The target was an acylphosphatase from Bacillales.

Target sequence: MLVRYKAIVLGKVQGVGFRYFTQHEALKHHINGTVRNLDDGSVEIDAEGEREDIARFIQAVKKGPMFSKVQEIKINKQEDTKHYTSFTIAY

Starting minibinder sequence: SRLARIQRRFERVTGALKRRFGKEADVDAMYVDGRFIFWLKKGDRLHLLIAATDMSTEEILARARALLQ

Computed backbone of the complex, before any changes:
């Protein structure tokens, strides 16, 4: 069953390749959606896929790329799906 | 340690790229497989620069300038 979650990732997560790391992990875990930098220094992820795939994807995101530091992830299930067909970096 | 020195260089070079090019491009950077990868996105064009960790900041800035022209 397709589900959608939005996540806000806090910490040292910009300027360390976090968006590209996230895109790579999304591809590996069959997740579609978007990732973008927010003006407050956090990263927003909009993730769509099977619930177990999303759980594994979020665990990978928590590790982050080298030299990142994920301090907190605020995760909220969404009521709707957008039926994303790819995982892209939004600007 | 050696990794700590690499991290300090990564952060210094990434900062220099953002200061010089951040108004005209979205700049991001990653350390992976023993190398620095820099992304510079200007409009719809994405430029990739792969550098050894000991490549000088001056050389990296020059290569980035050339890519964005």
């Amino acid at each position: 069953m397709l589900v959608r979650y939005k996540a806000i990732v806090l910490g040292k997560v910009q300027g360390v390749g976090f968006r590209y790391f996230t895109q790579h992990e999304a591809l590996k875990h069959h997740i579609n959606g978007t990732v973008r930098n927010l003006d407050d220094g956090s990263v927003e992820i909009d993730a769509e896929g099977e619930r177990e795939d999303i759980a594994r994807f979020i665990q990978a995101v928590k590790k982050g790329p080298m030299f990142s530091k994920v301090q907190e992830i605020k995760i909220n299930k969404q009521e709707d799906t957008k039926h994303y067909t790819s995982f892209t970096i939004a600007y | 340690s050696r990794l700590a020195r690499i991290q300090r260089r990564f952060e210094r070079v990434t900062g220099a790229l953002k200061r010089r090019f951040g108004k005209e491009a979205d700049v991001d950077a990653m350390y992976v497989d023993g190398r620095f990868i820099f992304w510079l996105k200007k409009g719809d064009r994405l430029h990739l620069l792969i550098a050894a960790t000991d490549m000088s900041t001056e050389e990296i800035l020059a290569r980035a300038r050339a890519l964005l022209q």

All structures and binding effects were computed rather than measured, and may be in error.

For the mutant carrying Gln7→Leu, predicted association with the target was strongly disfavored relative to the starting design, which remained the parent (the best design so far). Gln7, in the binder's first helix, had rested against target Phe67. Leucine would ordinarily suit an aromatic neighbor, yet the mutant could not be placed reliably, and the contacts did not explain why.

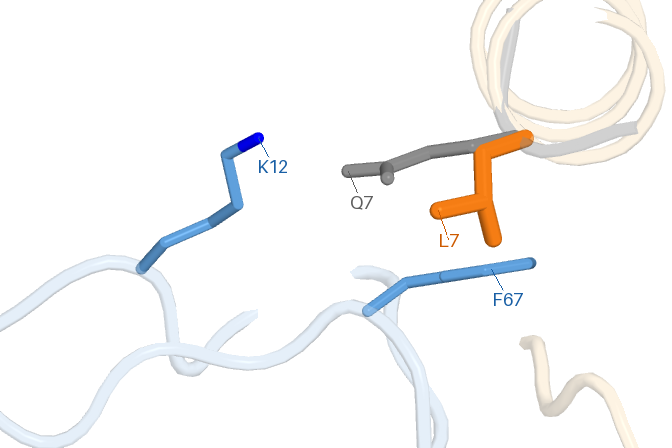
Gln7→Leu is overlaid on the parent's pose near target Lys12 and Phe67, with the old side chain gray, the new one orange and target residues blue. Dashes in these pictures mark polar contacts in a single prediction; the text goes by what most predictions agree on, which may be fewer bonds.

When Ala29→Asp and Lys41→Arg were assessed together, the mutant fell far below the parent in predicted binding. Binder Ala29, in the first strand, had shared a backbone hydrogen bond with target Gly17, while Lys41, in the second, had lain against target Tyr91. No dependable binding mode emerged. A carboxylate may have been costly beside the paired backbones, although neither edit was isolated.

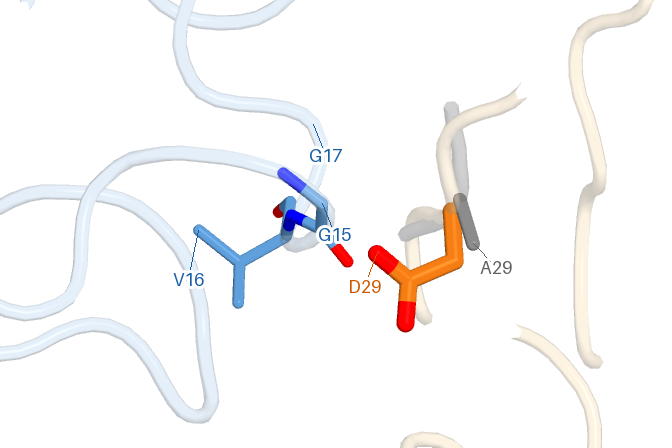
Ala29→Asp is overlaid on the parent's pose beside target Gly15, Val16 and Gly17.

With Leu46→Met included, the binder was expected to track the parent closely. Leucine at this third-strand position only grazed target Tyr20, and methionine grazed Tyr20 and Tyr91. Exchanging hydrophobic side chains at the margin of the interface apparently mattered little, and the edit was not kept.

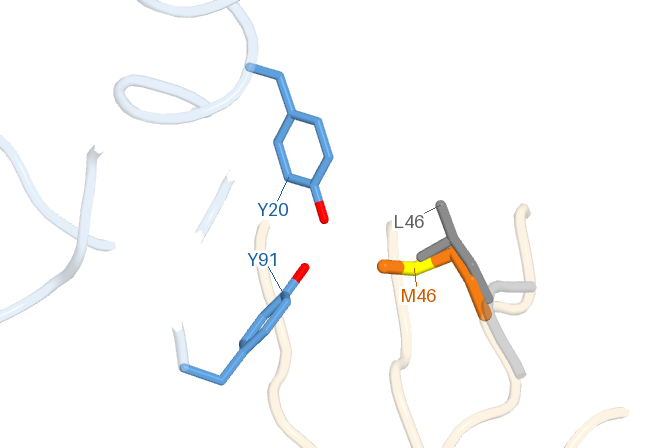
Leu46→Met is shown with target Tyr20 and Tyr91.

The edits Phe10→Tyr and Ala29→Val had a strongly unfavorable effect on computed binding, leaving the binder's placement uncertain. In the parent, Phe10 of the first helix nestled against target Val16 and Phe67, and Ala29 bonded to the target's Gly17 backbone. A hydroxyl in the nonpolar patch, a branched side chain near the backbone pairing, or both could have been responsible.

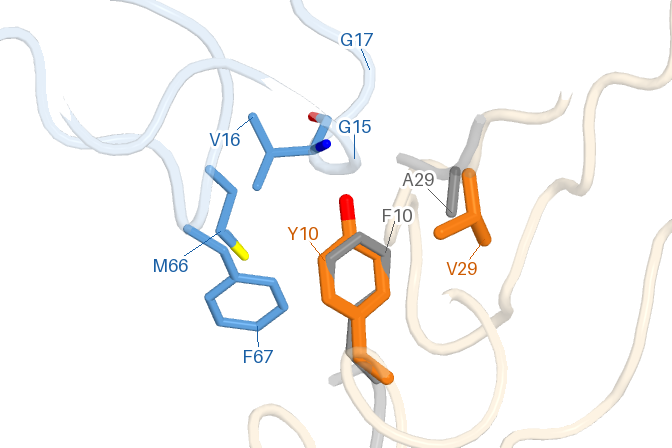
Phe10→Tyr and Ala29→Val are shown with target Gly15, Val16, Gly17, Met66 and Phe67.

For the mutant carrying Lys41→His and Thr57→Ile, modelled association was favored over the parent, and both edits were carried forward. His41 contacted target Tyr91 as lysine had, and binder Leu46 now settled against target Tyr20. Position 57, in the binder's second helix, made no lasting target contact before or after. The histidine ring may have suited Tyr91 better than a flexible lysine, but the gain could not be assigned to either edit.

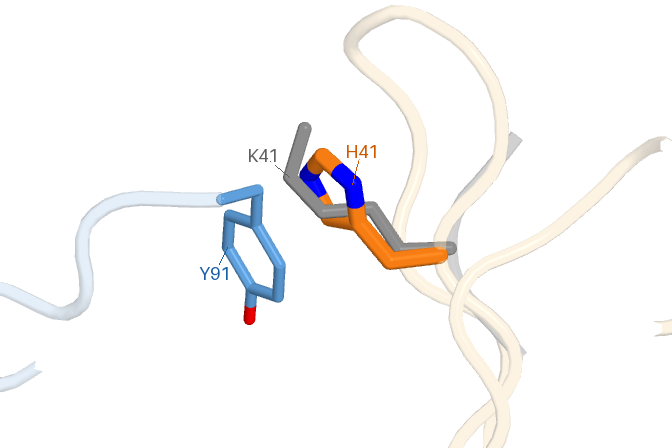
Lys41→His is shown beside target Tyr91.

On assessment of Trp39→Met, the mutant was predicted to outperform the parent, and replaced it. Both side chains reached from the second strand to target Tyr20, although binder Met30 lost contact with target Phe21 and Pro65 after the edit. The bulky indole may have fitted less comfortably, but the contacts alone did not explain the gain.

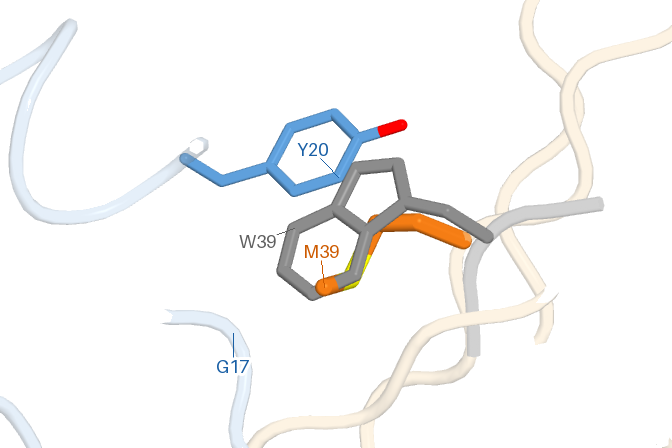
Trp39→Met is shown with target Gly17 and Tyr20.

With Asp28→Leu included, the binder was expected to fall far short of the parent. Asp28, in the first strand, had hydrogen-bonded to the backbone of target Val16 and Gly17, formed a salt bridge with Arg19, and touched Gly15 and Tyr20. Leucine could supply none of those polar interactions, which probably explained why no reliable complex was obtained.

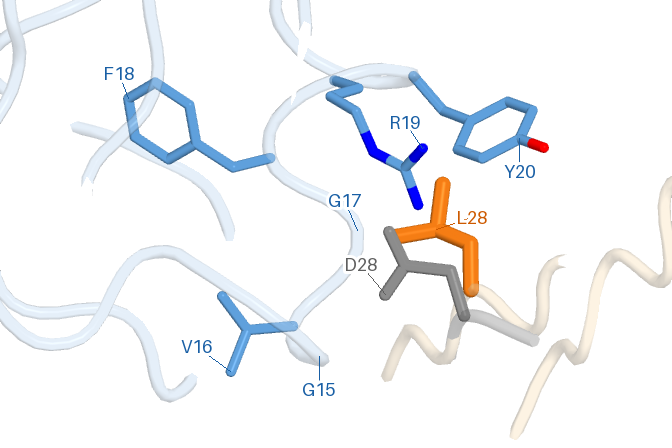
Asp28→Leu is overlaid on the parent's pose against target residues Gly15 through Tyr20.

The edit Met30→Gln was neutral for predicted binding and was not retained. Methionine at this first-strand position had lain against target Gly17; glutamine kept that contact and added a hydrogen bond to the Gly17 backbone. The new bond may only have repaid the cost of removing water from the amide.

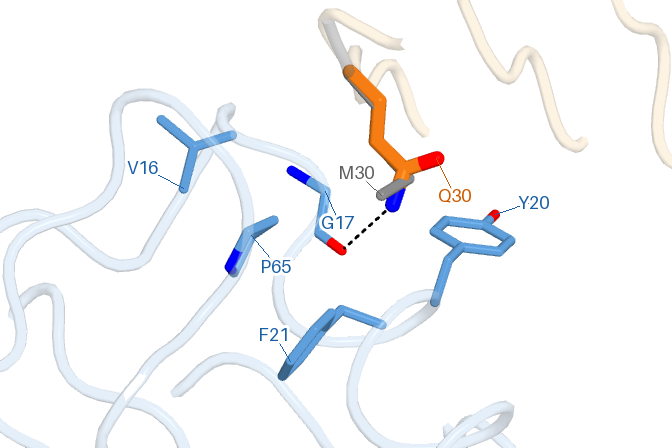
Met30→Gln is shown with target Val16, Gly17, Tyr20, Phe21 and Pro65.

For the mutant carrying Phe10→Asp, computed association was heavily disfavored relative to the parent. The ring that had covered target Val16 and Phe67 gave way to a short, charged side chain, and the binder no longer docked convincingly. This nonpolar patch presumably offered a carboxylate little compensation for leaving water.

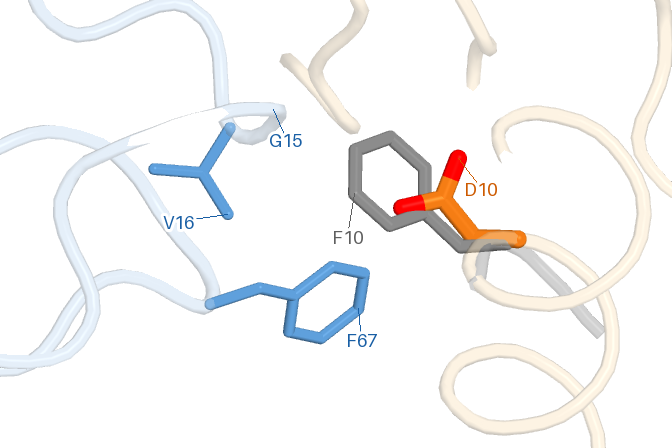
Phe10→Asp is overlaid on the parent's pose near target Gly15, Val16 and Phe67.

When Met39→Tyr was assessed, the mutant surpassed the parent in predicted binding and became the new parent. Tyr39 maintained the contact with target Tyr20, while binder Met30 gained contact with target Tyr20 and recovered Phe21. Tyrosine may have offered an aromatic surface without the bulk of tryptophan, letting neighboring side chains fit together better.

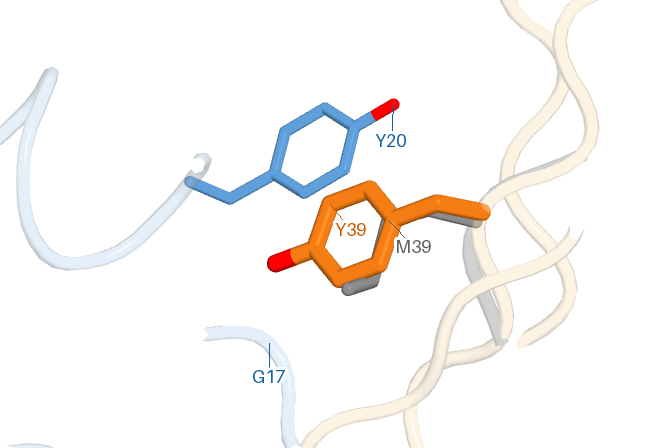
Met39→Tyr is shown with target Gly17 and Tyr20.

With Gln7→Lys and Tyr39→Trp included, the binder was expected to underperform the parent by a wide margin. Lys7 still met target Phe67 but brought a positive charge close to target Lys12. Trp39 still met target Tyr20, but binder Met30 lost its contact there. Charge repulsion and the return of the indole were both plausible causes, which this mutant could not separate.

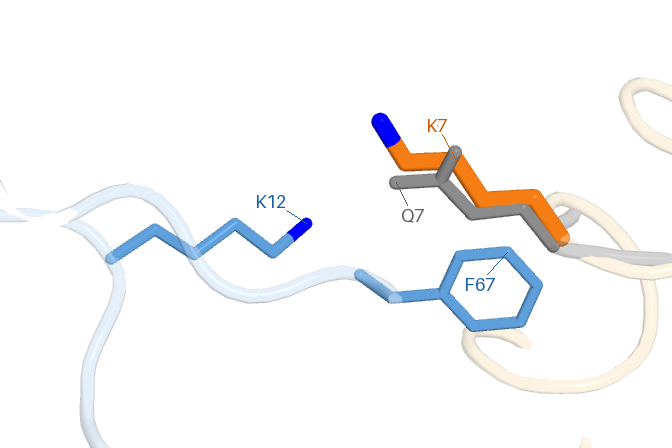
Gln7→Lys is shown with target Lys12 and Phe67.

The edits Asp26→Thr and Ala29→Ile were highly unfavorable for modelled binding, and no trustworthy arrangement was found. Asp26, in the binder's first strand, had formed a salt bridge with target Arg19 and touched Tyr91. Threonine removed the charge, while isoleucine added bulk beside the backbone bond to target Gly17. Either change might have unseated the strand.

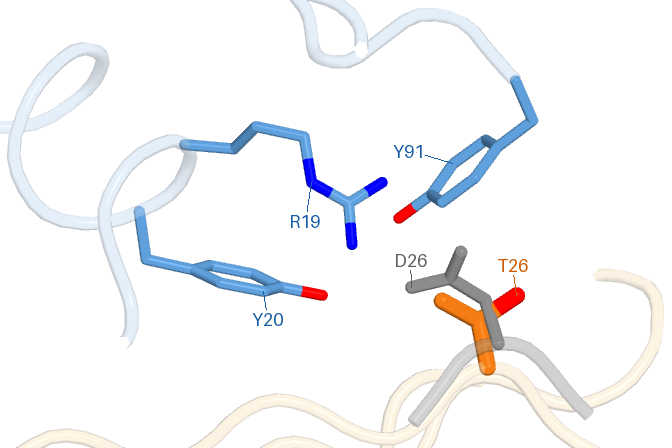
Asp26→Thr is shown with target Arg19, Tyr20 and Tyr91.

For the mutant carrying Phe10→Gln, predicted association was much weaker than for the parent. Gln10 reached target Phe67 but no longer Val16, and binder Leu3 also lost contact with Phe67. Because glutamine is uncharged, this suggested that losing the large nonpolar ring was damaging even without the charge that aspartate had introduced.

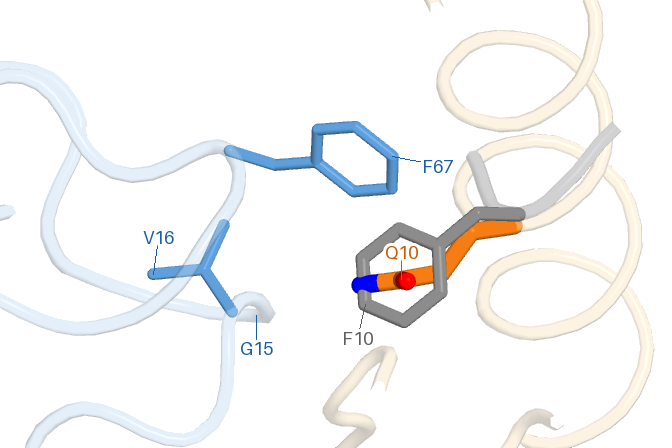
Phe10→Gln is shown with target Gly15, Val16 and Phe67.

When Gln7→Lys was assessed alone, the mutant was predicted to perform like the parent and was not adopted. Lysine preserved the contact with target Phe67, this time without a close approach to Lys12. The earlier loss in the double mutant therefore probably arose from Tyr39→Trp or from the combination.

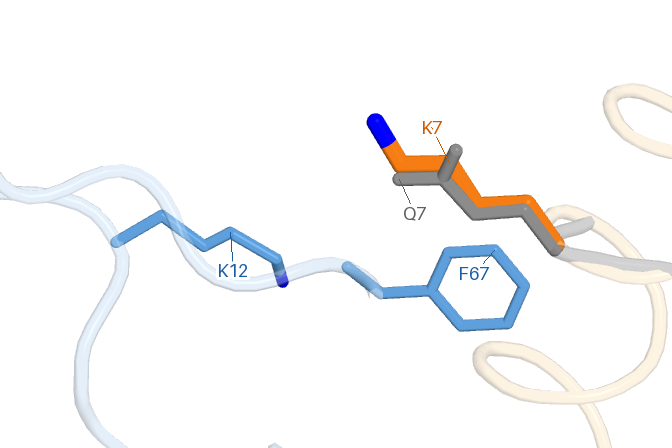
Gln7→Lys is shown beside target Lys12 and Phe67.

With Asp28→Leu introduced again, now into the Tyr39 parent, the binder was expected to bind far more weakly. Its position was again poorly defined. The improved packing around target Tyr20 apparently could not replace the carboxylate's bonds to target Val16, Gly17 and Arg19.

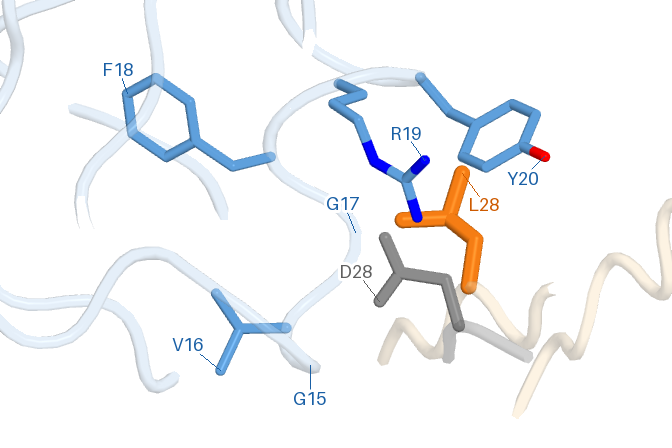
Asp28→Leu is overlaid on the parent's pose beside target residues Gly15 through Tyr20.

The edit Gln7→Glu had a neutral effect on computed binding, and glutamine was retained. Glu7 stayed against target Phe67 and added a salt bridge with target Lys12. That lysine already had a partner in binder Glu11, so another acid may have had little to contribute.

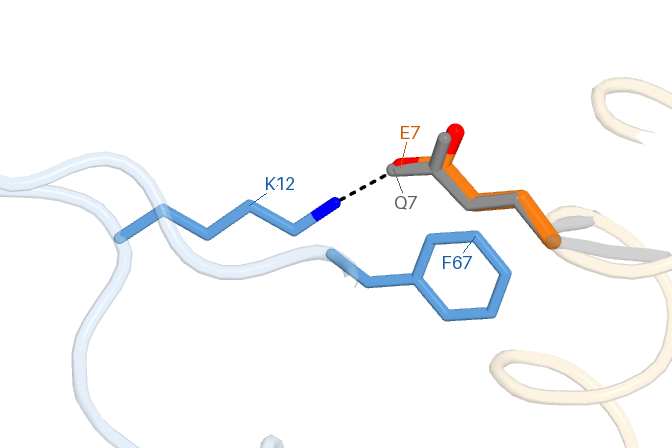
Gln7→Glu is shown with target Lys12 and Phe67.

For the mutant carrying Asp26→Trp and Tyr31→Phe, modelled association was strongly disfavored relative to the parent, with no well-defined complex. Tryptophan replaced an acid that had paired with target Arg19 and touched Tyr91. Phenylalanine removed only the hydroxyl from a first-strand ring that had leaned on target Met66 and Phe67. The more drastic change at position 26 seemed the likelier cause, but was not tested alone.

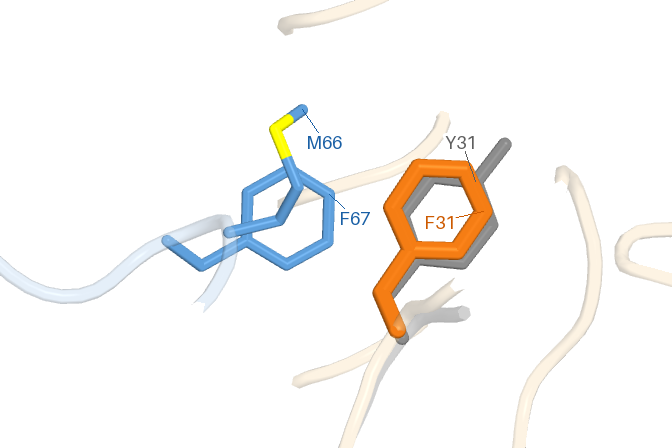
Tyr31→Phe is shown with target Met66 and Phe67.

The best design carried Trp39→Tyr (by way of methionine), Lys41→His and Thr57→Ile. Its interface was modelled with confidence, and its predicted binding was far better than that of the starting design.

Final sequence: SRLARIQRRFERVTGALKRRFGKEADVDAMYVDGRFIFYLHKGDRLHLLIAATDMSIEEILARARALLQ

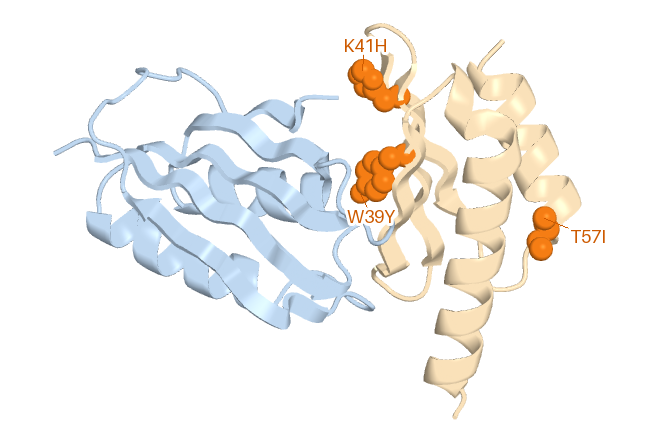
The final complex is shown with the target pale blue, the binder pale orange and the side chains that differ from the start as orange spheres.

Overall, the predictions favored an acidic binder strand laid against the target's Gly15–Arg19 segment. Binder Asp28 had the clearest support, engaging both the loop backbone and target Arg19, and leucine was not tolerated in its place. Binder Asp26 and the small Ala29 also appeared worth preserving, although they were changed only in double mutants. At target Val16 and Phe67, the predictions favored the nonpolar ring of binder Phe10, with Leu3, Ile6 and Tyr31 gathered around the same patch. Against target Tyr20, binder position 39 did best with tyrosine, followed by methionine and then tryptophan. Binder His41, beside target Tyr91, was favored jointly with Ile57.

There was more latitude at binder position 7 (glutamine, lysine or glutamate), position 30 (methionine or glutamine) and position 46 (leucine or methionine), and the extra polar bonds at positions 7 and 30 brought no predicted gain. The predictions argued against polar replacements for Phe10, leucine at position 7, tryptophan at position 39, loss of the strand's acidic side chains and, less certainly, added bulk at position 29.